A binder for this site has to cover oily leucine and aromatic side chains set among positively charged arginines and lysines, on a largely helical surface. The chemical problem is to bury the nonpolar groups without leaving nearby charges stranded. The target is the MATH domain and coiled-coil domain-containing protein At2g42465 from Camelineae, possibly just one domain of it, and the binder is an 82-residue helical miniprotein. All structures and binding effects described here are predicted by computation, not measured in a laboratory.

Target sequence: MGNHMETQSKNVVHDFIVDPSQEKLMHWIFQHHPETAVKFKLQNQQLRTTYMNILLGIINTLYYKPLHDLSESQLSKASKDLSDLTQVGFNLQWLRLKLRKVCFDRKNHRVSEVRIGELEKQVKKLEVMMSDVKAGLEKEKAKLKNP

Starting binder: GLDEIIDMALEILKYAKKAGSEDGKEIVALVDELVDEPQGEDDEQLKARAKETLRQAVAILEKMDDEEARRNAAEARRILAQ

In silico complex, binder last:
């Protein structure tokens, strides 16, 4: 009777079968967002796993990637996946809010990068001006010392 | 829709952080509560809370003697009227 059922590398969290590496994230979801799967009614385990893996992918995109690594296509994909998951019964308003925040922050990060470049150019220009003014000052001081 | 309301709240948050005034700090608190403290809401409940947050932020913005605050308030009112 020692079949391999108990040695499978899969875990069950809230009736979802997930890879063991995802167990911690699954517990985080249901601890902080218990409403997530309350109305999700699909019974087929393969479909349940597929949809949950999509959800975990959205979370990895929105919570665990730095803004400079996020592409427009990754955010567009997250948006489409979020819509699909909501339509099949997940309550993901917490991710919708996060998605809007991440999109907003990424836009502002790009604007800040441009602004930083502009300011760096201004700093360099002012350094040249300061050098020129200092040279002029030393030149005038030399006149008073060696008339 | 809800996304447009949230995006407007985020624009107002950005302005409020830059302003740094006591009115600005009040706006930051309102919008941070909306965005960072989800309440397990359905679509209609979240939309209602987001609208109320935006209305409260508009009321503060309209008291501020600043052109950018007035522009943000006007845009928010346009969105709320939809």
């Amino acid at each position: 009777m020692g079949n391999h059922m108990e040695t499978q590398s899969k875990n069950v969290v809230h009736d979802f079968i997930v890879d063991p590496s995802q167990e911690k994230l699954m517990h985080w979801i249901f601890q902080h967002h218990p409403e997530t799967a309350v109305k999700f009614k699909l019974q087929n385990q393969q479909l349940r796993t597929t949809y949950m893996n999509i959800l975990l992918g959205i979370i990895n995109t929105l919570y665990y990637k730095p803004l400079h690594d996020l592409s427009e296509s990754q955010l567009s994909k997250a948006s489409k996946d979020l819509s699909d998951l909501t339509q099949v019964g997940f309550n993901l308003q917490w991710l919708r809010l996060k998605l809007r925040k991440v999109c907003f922050d990424r836009k502002n990060h790009r604007v800040s990068e441009v602004r930083i470049g502009e300011l760096e150019k201004q700093v360099k220009k002012l350094e040249v001006m300061m050098s020129d003014v200092k040279a002029g000052l030393e030149k005038e001081k030399a006149k008073l010392k060696n008339p | 829709g809800l996304d447009e309301i949230i995006d407007m709240a985020l624009e107002i948050l950005k302005y409020a952080k830059k302003a740094g005034s006591e009115d600005g700090k009040e706006i930051v608190a309102l919008v941070d509560e909306l965005v960072d403290e989800p309440q397990g809401e359905d679509d209609e409940q979240l939309k209602a809370r987001a609208k109320e947050t935006l209305r409260q932020a508009v009321a503060i913005l309209e008291k501020m003697d600043d052109e950018e605050a007035r522009r943000n308030a006007a845009e928010a009112r346009r969105i709320l009227a939809q």

Each trial alters the baseline, the best design so far, and is compared with it.

## Trial 1: Asp7, Glu11 and Glu41

D7Q, E11M and E41I remove acidic groups from the binder. In its first helix, Asp7 forms a salt bridge with target Arg100, while Glu11 lies against target Phe104 and pairs with Lys107. Glu41, in a loop, makes a backbone hydrogen bond with target Asn91.

The variant is expected to be a much weaker binder, and the baseline stays. No reliable binding arrangement emerges. Neither glutamine nor methionine can form a salt bridge, a plausible cost on this basic surface.

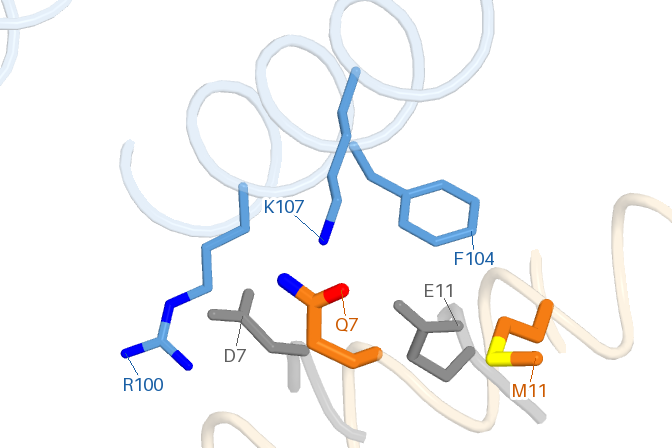
E11M and D7Q near target Arg100, Phe104 and Lys107, with old side chains gray, new ones orange and target residues blue. Only one of the repeated predictions is pictured each time, with dashes for its possible hydrogen bonds; a bond that most other predictions lack is treated as absent in the text.

## Trial 2: Glu41 and Asp43

E41D shortens the loop residue linked to target Asn91. D43S replaces a third-helix aspartate that hydrogen-bonds to target Gln93.

The pair is expected to reduce affinity sharply and is dropped. The binder's placement becomes uncertain. Serine has less reach than aspartate and no charge, which may matter, although E41D could also be responsible.

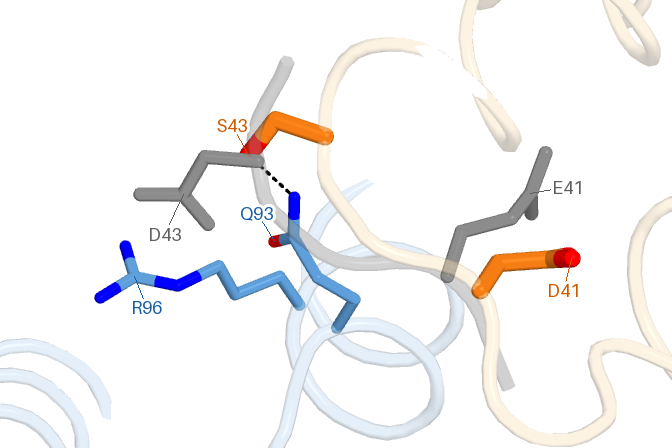
D43S and E41D with target Gln93 and Arg96.

## Trial 3: Glu11, Val35 and Asp42

E11L, V35Y and D42F introduce nonpolar or aromatic groups. Glu11 meets target Phe104 and Lys107, second-helix Val35 rests on target Lys101, and loop residue Asp42 only grazes target Gln93.

A far weaker binder is expected, so none is retained. The complex cannot be modelled with confidence. Leucine gives up the pairing with Lys107, and tyrosine may be too large for the space valine fills.

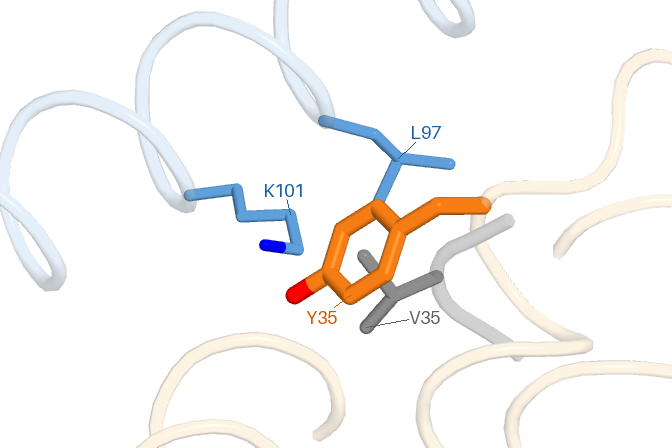
V35Y beside target Leu97 and Lys101.

## Trial 4: Glu11, Glu41 and Leu46

E11D and E41A shorten the residues that contact target Phe104 and Lys107, and Asn91, respectively. L46P replaces a third-helix leucine lying against target Gln93 and Leu97.

Expected affinity falls steeply, leaving the baseline unchanged. There is no dependable pose to inspect, but proline is a natural suspect: it lacks the backbone NH that a helix uses for hydrogen bonding.

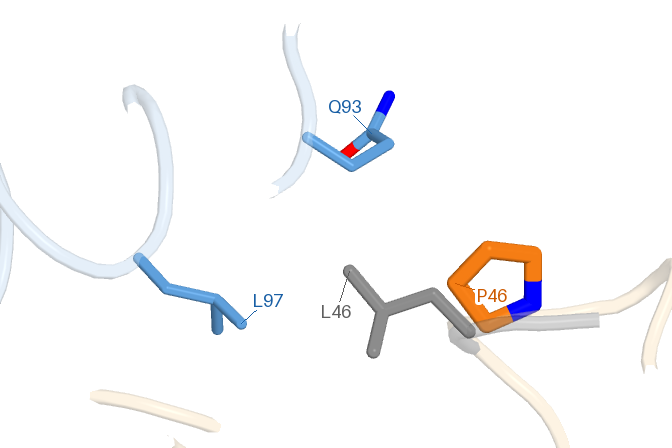
L46P overlaid on the baseline pose, with target Gln93 and Leu97.

## Trial 5: Met8, Leu34 and Lys47

This trial combines M8R, L34F and K47E. Met8 and Lys47 have no persistent contact with the target, while Leu34, in the second helix, just brushes target Leu97.

Together they are expected to enhance affinity, and all three enter the baseline. Phe34 now packs against Leu97, whereas Arg8 and Glu47 still make no lasting contact. The ring may cover the target leucine more fully, but its contribution cannot be separated from those of the other replacements.

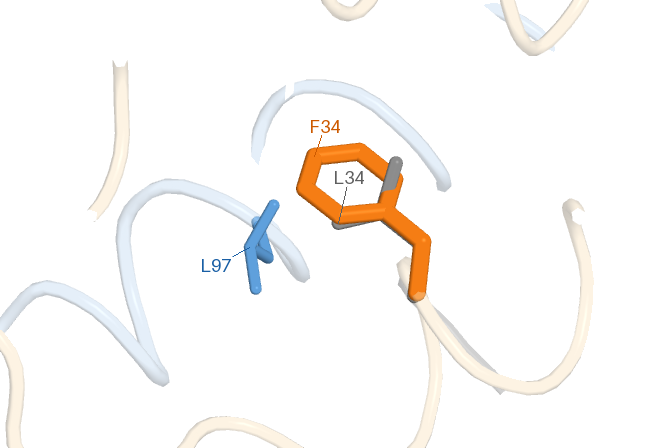
L34F next to target Leu97.

## Trial 6: Asp7, Glu11 and Glu41

D7E lengthens the partner of target Arg100, and E11D shortens the partner of target Lys107 and Phe104. E41R reverses the charge at the backbone link to target Asn91.

This combination is expected to bind much more weakly and is set aside. Its position on the target is unresolved. Salt bridges depend on reach as well as charge, so exchanging the acids may misalign them. The added arginine could also be unwelcome near a basic surface.

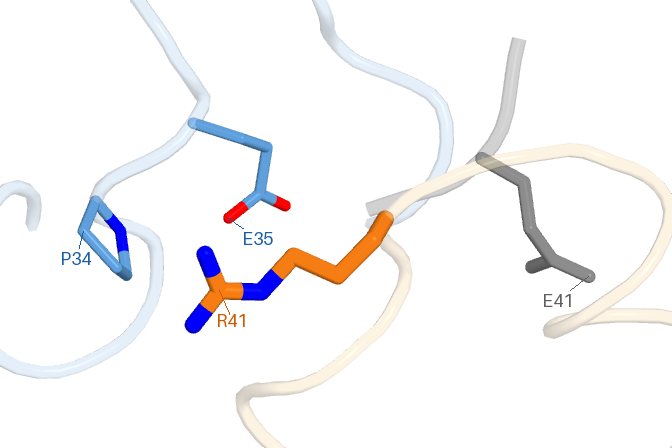
E41R with the target's Pro34 and Glu35.

## Trial 7: Asp3, Ile6 and Pro38

The replacements are D3E, I6E and P38Y. In this baseline, Asp3 pairs with target Arg96 and Arg100, Ile6 rests on target Leu97 and Arg100, and loop residue Pro38 sits against target Trp94.

A large reduction in affinity is expected, and the baseline stands. No convincing complex is predicted. Glu6 would press a charge against nonpolar Leu97, and losing the proline may loosen the loop.

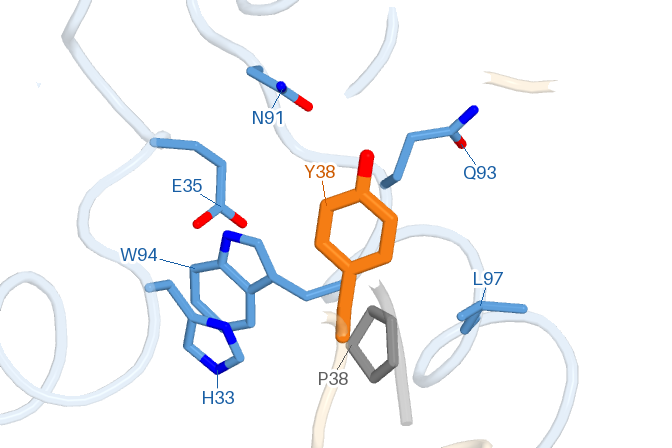
P38Y among target His33, Glu35, Asn91, Gln93, Trp94 and Leu97.

## Trial 8: Leu2, Leu10 and Gly40

L2R and L10K put positive charges in the first helix, where Leu2 contacts target Arg96 and Leu10 lies across target Arg100, Lys101 and Phe104. G40E replaces a loop glycine whose backbone hydrogen-bonds with target Asn91.

The design is expected to be a far weaker binder and is not kept. It finds no well-defined pose. Leucine can pack against the hydrocarbon stems of arginine and lysine, whereas another basic residue probably meets repulsion from their tips.

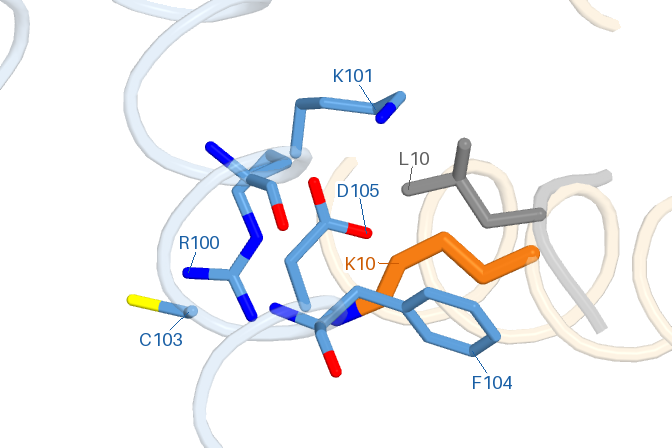
L10K superimposed on the baseline pose, with target Arg100, Lys101, Cys103, Phe104 and Asp105.

## Trial 9: Glu11, Val35 and Gln39

E11A trims the residue touching target Phe104 and Lys107. V35L enlarges one that here only skims target Leu97 and Lys101, and Q39E alters a loop residue with no regular target contact.

These replacements are expected to reduce affinity greatly and are discarded. The binder shifts, and Ala11 loses steady contact. Leu35 packs against Leu97 and Lys101, while Glu39 grazes target His32 and His33. Binder Leu13 reaches Phe104, Asp32 pairs with Lys101, and Pro38 meets His33. However, Leu2 leaves Arg96, Leu10 leaves Lys101, and binder Lys14 loses its hydrogen bond to target Asn108. The new contacts apparently fail to compensate for disturbing the first helix.

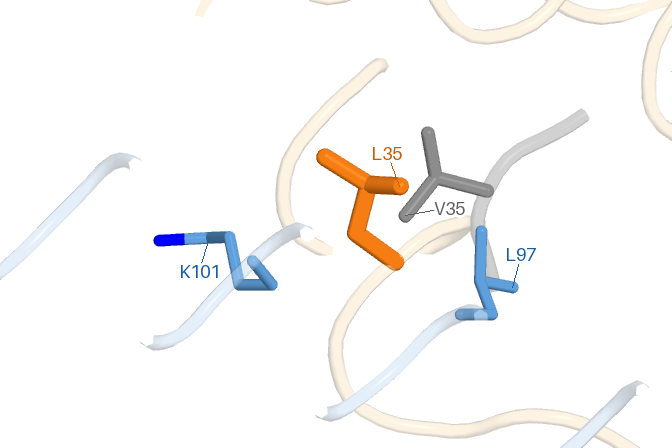
V35L with target Leu97 and Lys101.

## Trial 10: Ile6, Asp7 and Leu46

I6N makes the residue against target Leu97 and Arg100 polar, D7E extends the acid paired with Arg100, and L46F enlarges a leucine now touching target Gln93.

Much weaker binding is expected, so the baseline remains. The predicted docking is unreliable. Asparagine, like the earlier glutamate at position 6, may be a poor cover for Leu97, though neither is tested alone.

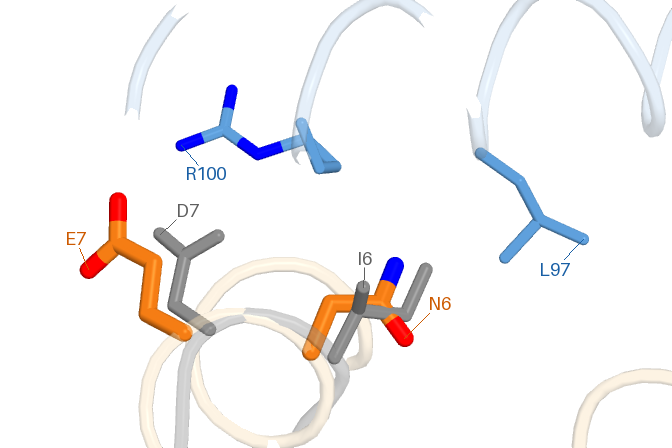
I6N and D7E laid over the baseline pose, with target Leu97 and Arg100.

## Trial 11: Glu11 and Pro38

E11V changes the residue spanning target Phe104 and Lys107, and P38F changes the proline against target Trp94.

The variant is expected to lose a great deal of affinity and goes no further. No pose can be trusted. Valine cannot pair with Lys107, and phenylalanine, like tyrosine before it, may crowd a spot suited to proline's compact ring.

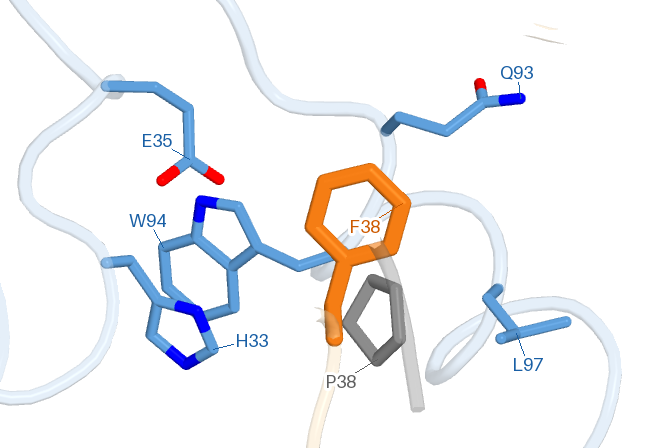
P38F amid target His33, Glu35, Gln93, Trp94 and Leu97.

## Trial 12: Glu37 and Ala69

E37N lies in the binder's loop and A69S in its fourth helix. Neither original residue consistently touches the target.

The result is expected to be a much stronger binder and becomes the baseline. The new residues make no steady contact either, and Asp3 actually loses its salt bridge to target Arg100. The contacts do not explain the gain; an effect on loop shape or folding is possible.

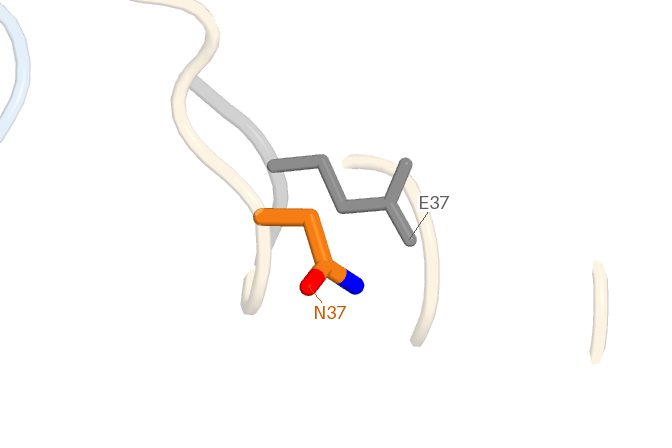
E37N, with no target residue near enough to draw.

## Trial 13: Asp3, Glu11 and Asp43

D3N, E11T and D43T neutralize acids. Asp3 pairs with target Arg96 and rests on Arg100, Glu11 engages target Phe104 and Lys107, and Asp43 hydrogen-bonds to target Gln93.

Affinity is expected to drop substantially, and the replacements are rejected. Asn3 still lies on Arg100 but offers Arg96 a hydrogen bond in place of the salt bridge. Thr11 scarcely reaches Phe104 and loses Lys107, while Thr43 preserves the bond to Gln93. Neutral polar groups seem to be poor substitutes for charge pairing here.

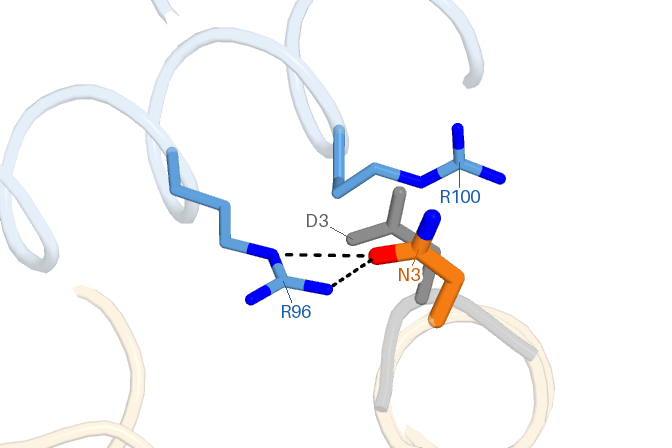
D3N beside target Arg96 and Arg100.

## Trial 14: Leu13, Phe34 and Asp43

L13A shrinks a first-helix residue without lasting target contact. F34L restores the original leucine where phenylalanine packs against target Leu97, and D43E lengthens the acid bonded to target Gln93.

The set is expected to enhance affinity and is carried forward. Glu43 lies against Gln93 and forms a salt bridge with target Arg96. Ala13 stays out of contact, and Leu34 only brushes Leu97. Glutamate's extra reach is a plausible, though unisolated, source of the gain, and the ring at position 34 appears dispensable.

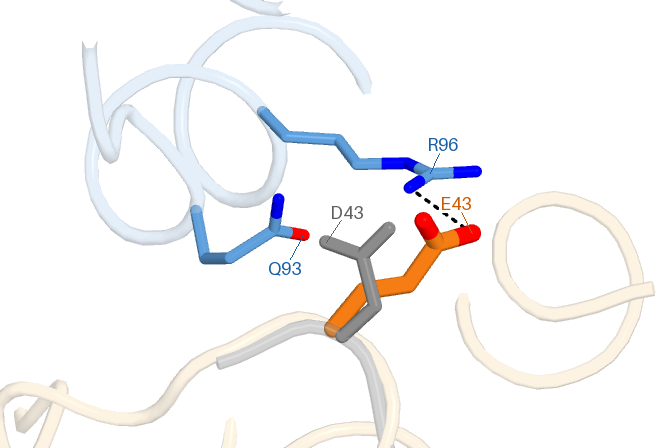
D43E with target Gln93 and Arg96.

## Trial 15: Asp3 and Lys14

D3S replaces the acid that pairs with target Arg96 and touches Arg100. K14R replaces a first-helix lysine that lies on target Phe104 and Asn108 and hydrogen-bonds to the latter.

A considerably weaker binder is expected, so the baseline holds. Arg14 keeps the lysine's contacts, but Ser3 offers only a hydrogen bond to Arg100. Binder Asp7 gains packing on Arg100 and Pro38 on target Leu97, while the Leu2 contact with Arg96, the Glu11 bridge to Lys107 and the Glu41 bond to Asn91 disappear. Losing the charge at position 3 may unsettle the interface, though Arg14 could contribute.

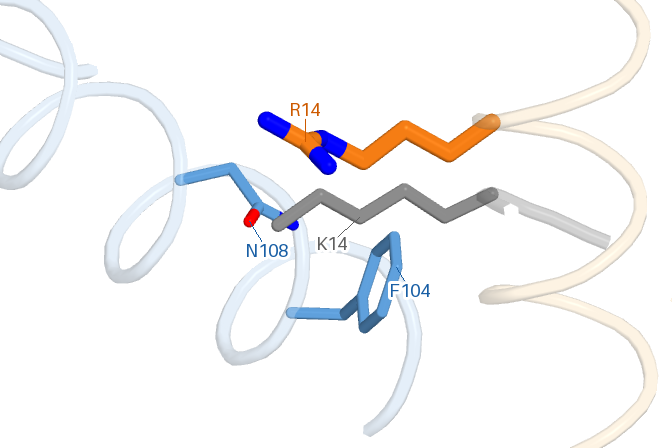
K14R against target Phe104 and Asn108.

## Trial 16: Asp3 and Val35

D3E extends the aspartate contacting target Arg96 and Arg100, and V35M lengthens the valine resting on target Lys101.

This pair is expected to reduce affinity markedly and is not adopted. The binder has no credible placement. Since charge is conserved, altered reach at position 3 or crowding at position 35 may be responsible.

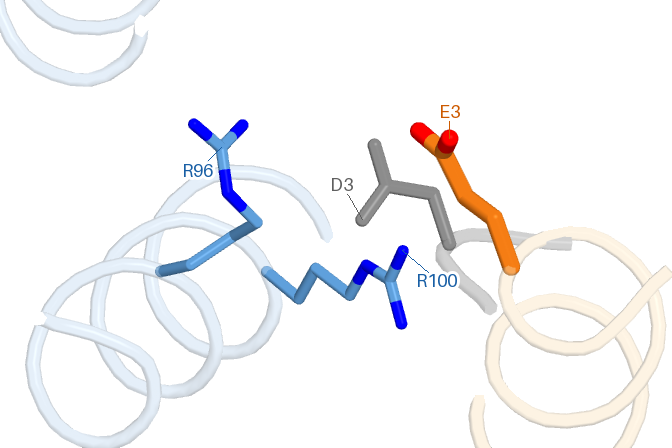
D3E near target Arg96 and Arg100.

## What the target wants

The best design is the baseline from trial 14, carrying M8R, L13A, E37N, D43E, K47E and A69S. It has a confidently predicted interface and is expected to be a much stronger binder than the starting design.

Final binder: GLDEIIDRALEIAKYAKKAGSEDGKEIVALVDELVDNPQGEDEEQLEARAKETLRQAVAILEKMDDEESRRNAAEARRILAQ

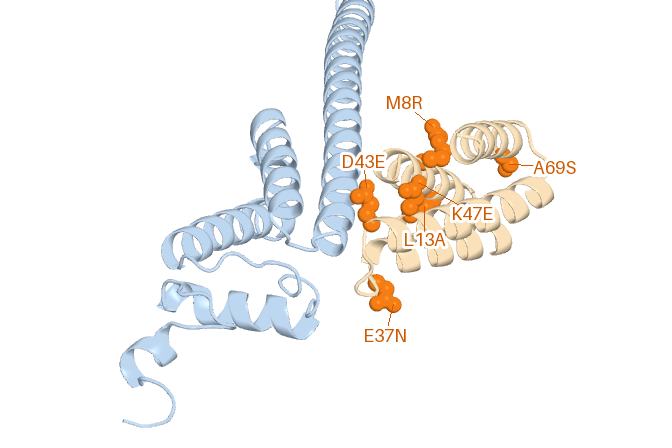
The final complex, with the target pale blue, the binder pale orange and side chains that differ from the start as orange spheres.

The predictions favor a first helix that interleaves acids with nonpolar residues. Binder Asp3, Asp7 and Glu11 pair with target Arg96, Arg100 and Lys107, respectively. Binder Leu2, Ile6 and Leu10 cover target Leu97, Phe104 and neighboring basic side chains, while Lys14 bonds to target Asn108.

Elsewhere in the binder, they favor compact Val35 against target Lys101, Pro38 against Trp94, a loop backbone that meets Asn91, Leu46 against Leu97, and a long acid at position 43 that reaches Arg96. Positions outside the interface also deserve attention, since the large predicted gain of trial 12 arises there.

The predictions disfavor neutralizing or resizing the first-helix acids, putting polar or charged groups at its nonpolar contacts, enlarging positions 35 and 38, and placing proline at position 46. Because every trial combines replacements, these preferences are inferred from groups of changes and remain unproven for any single position.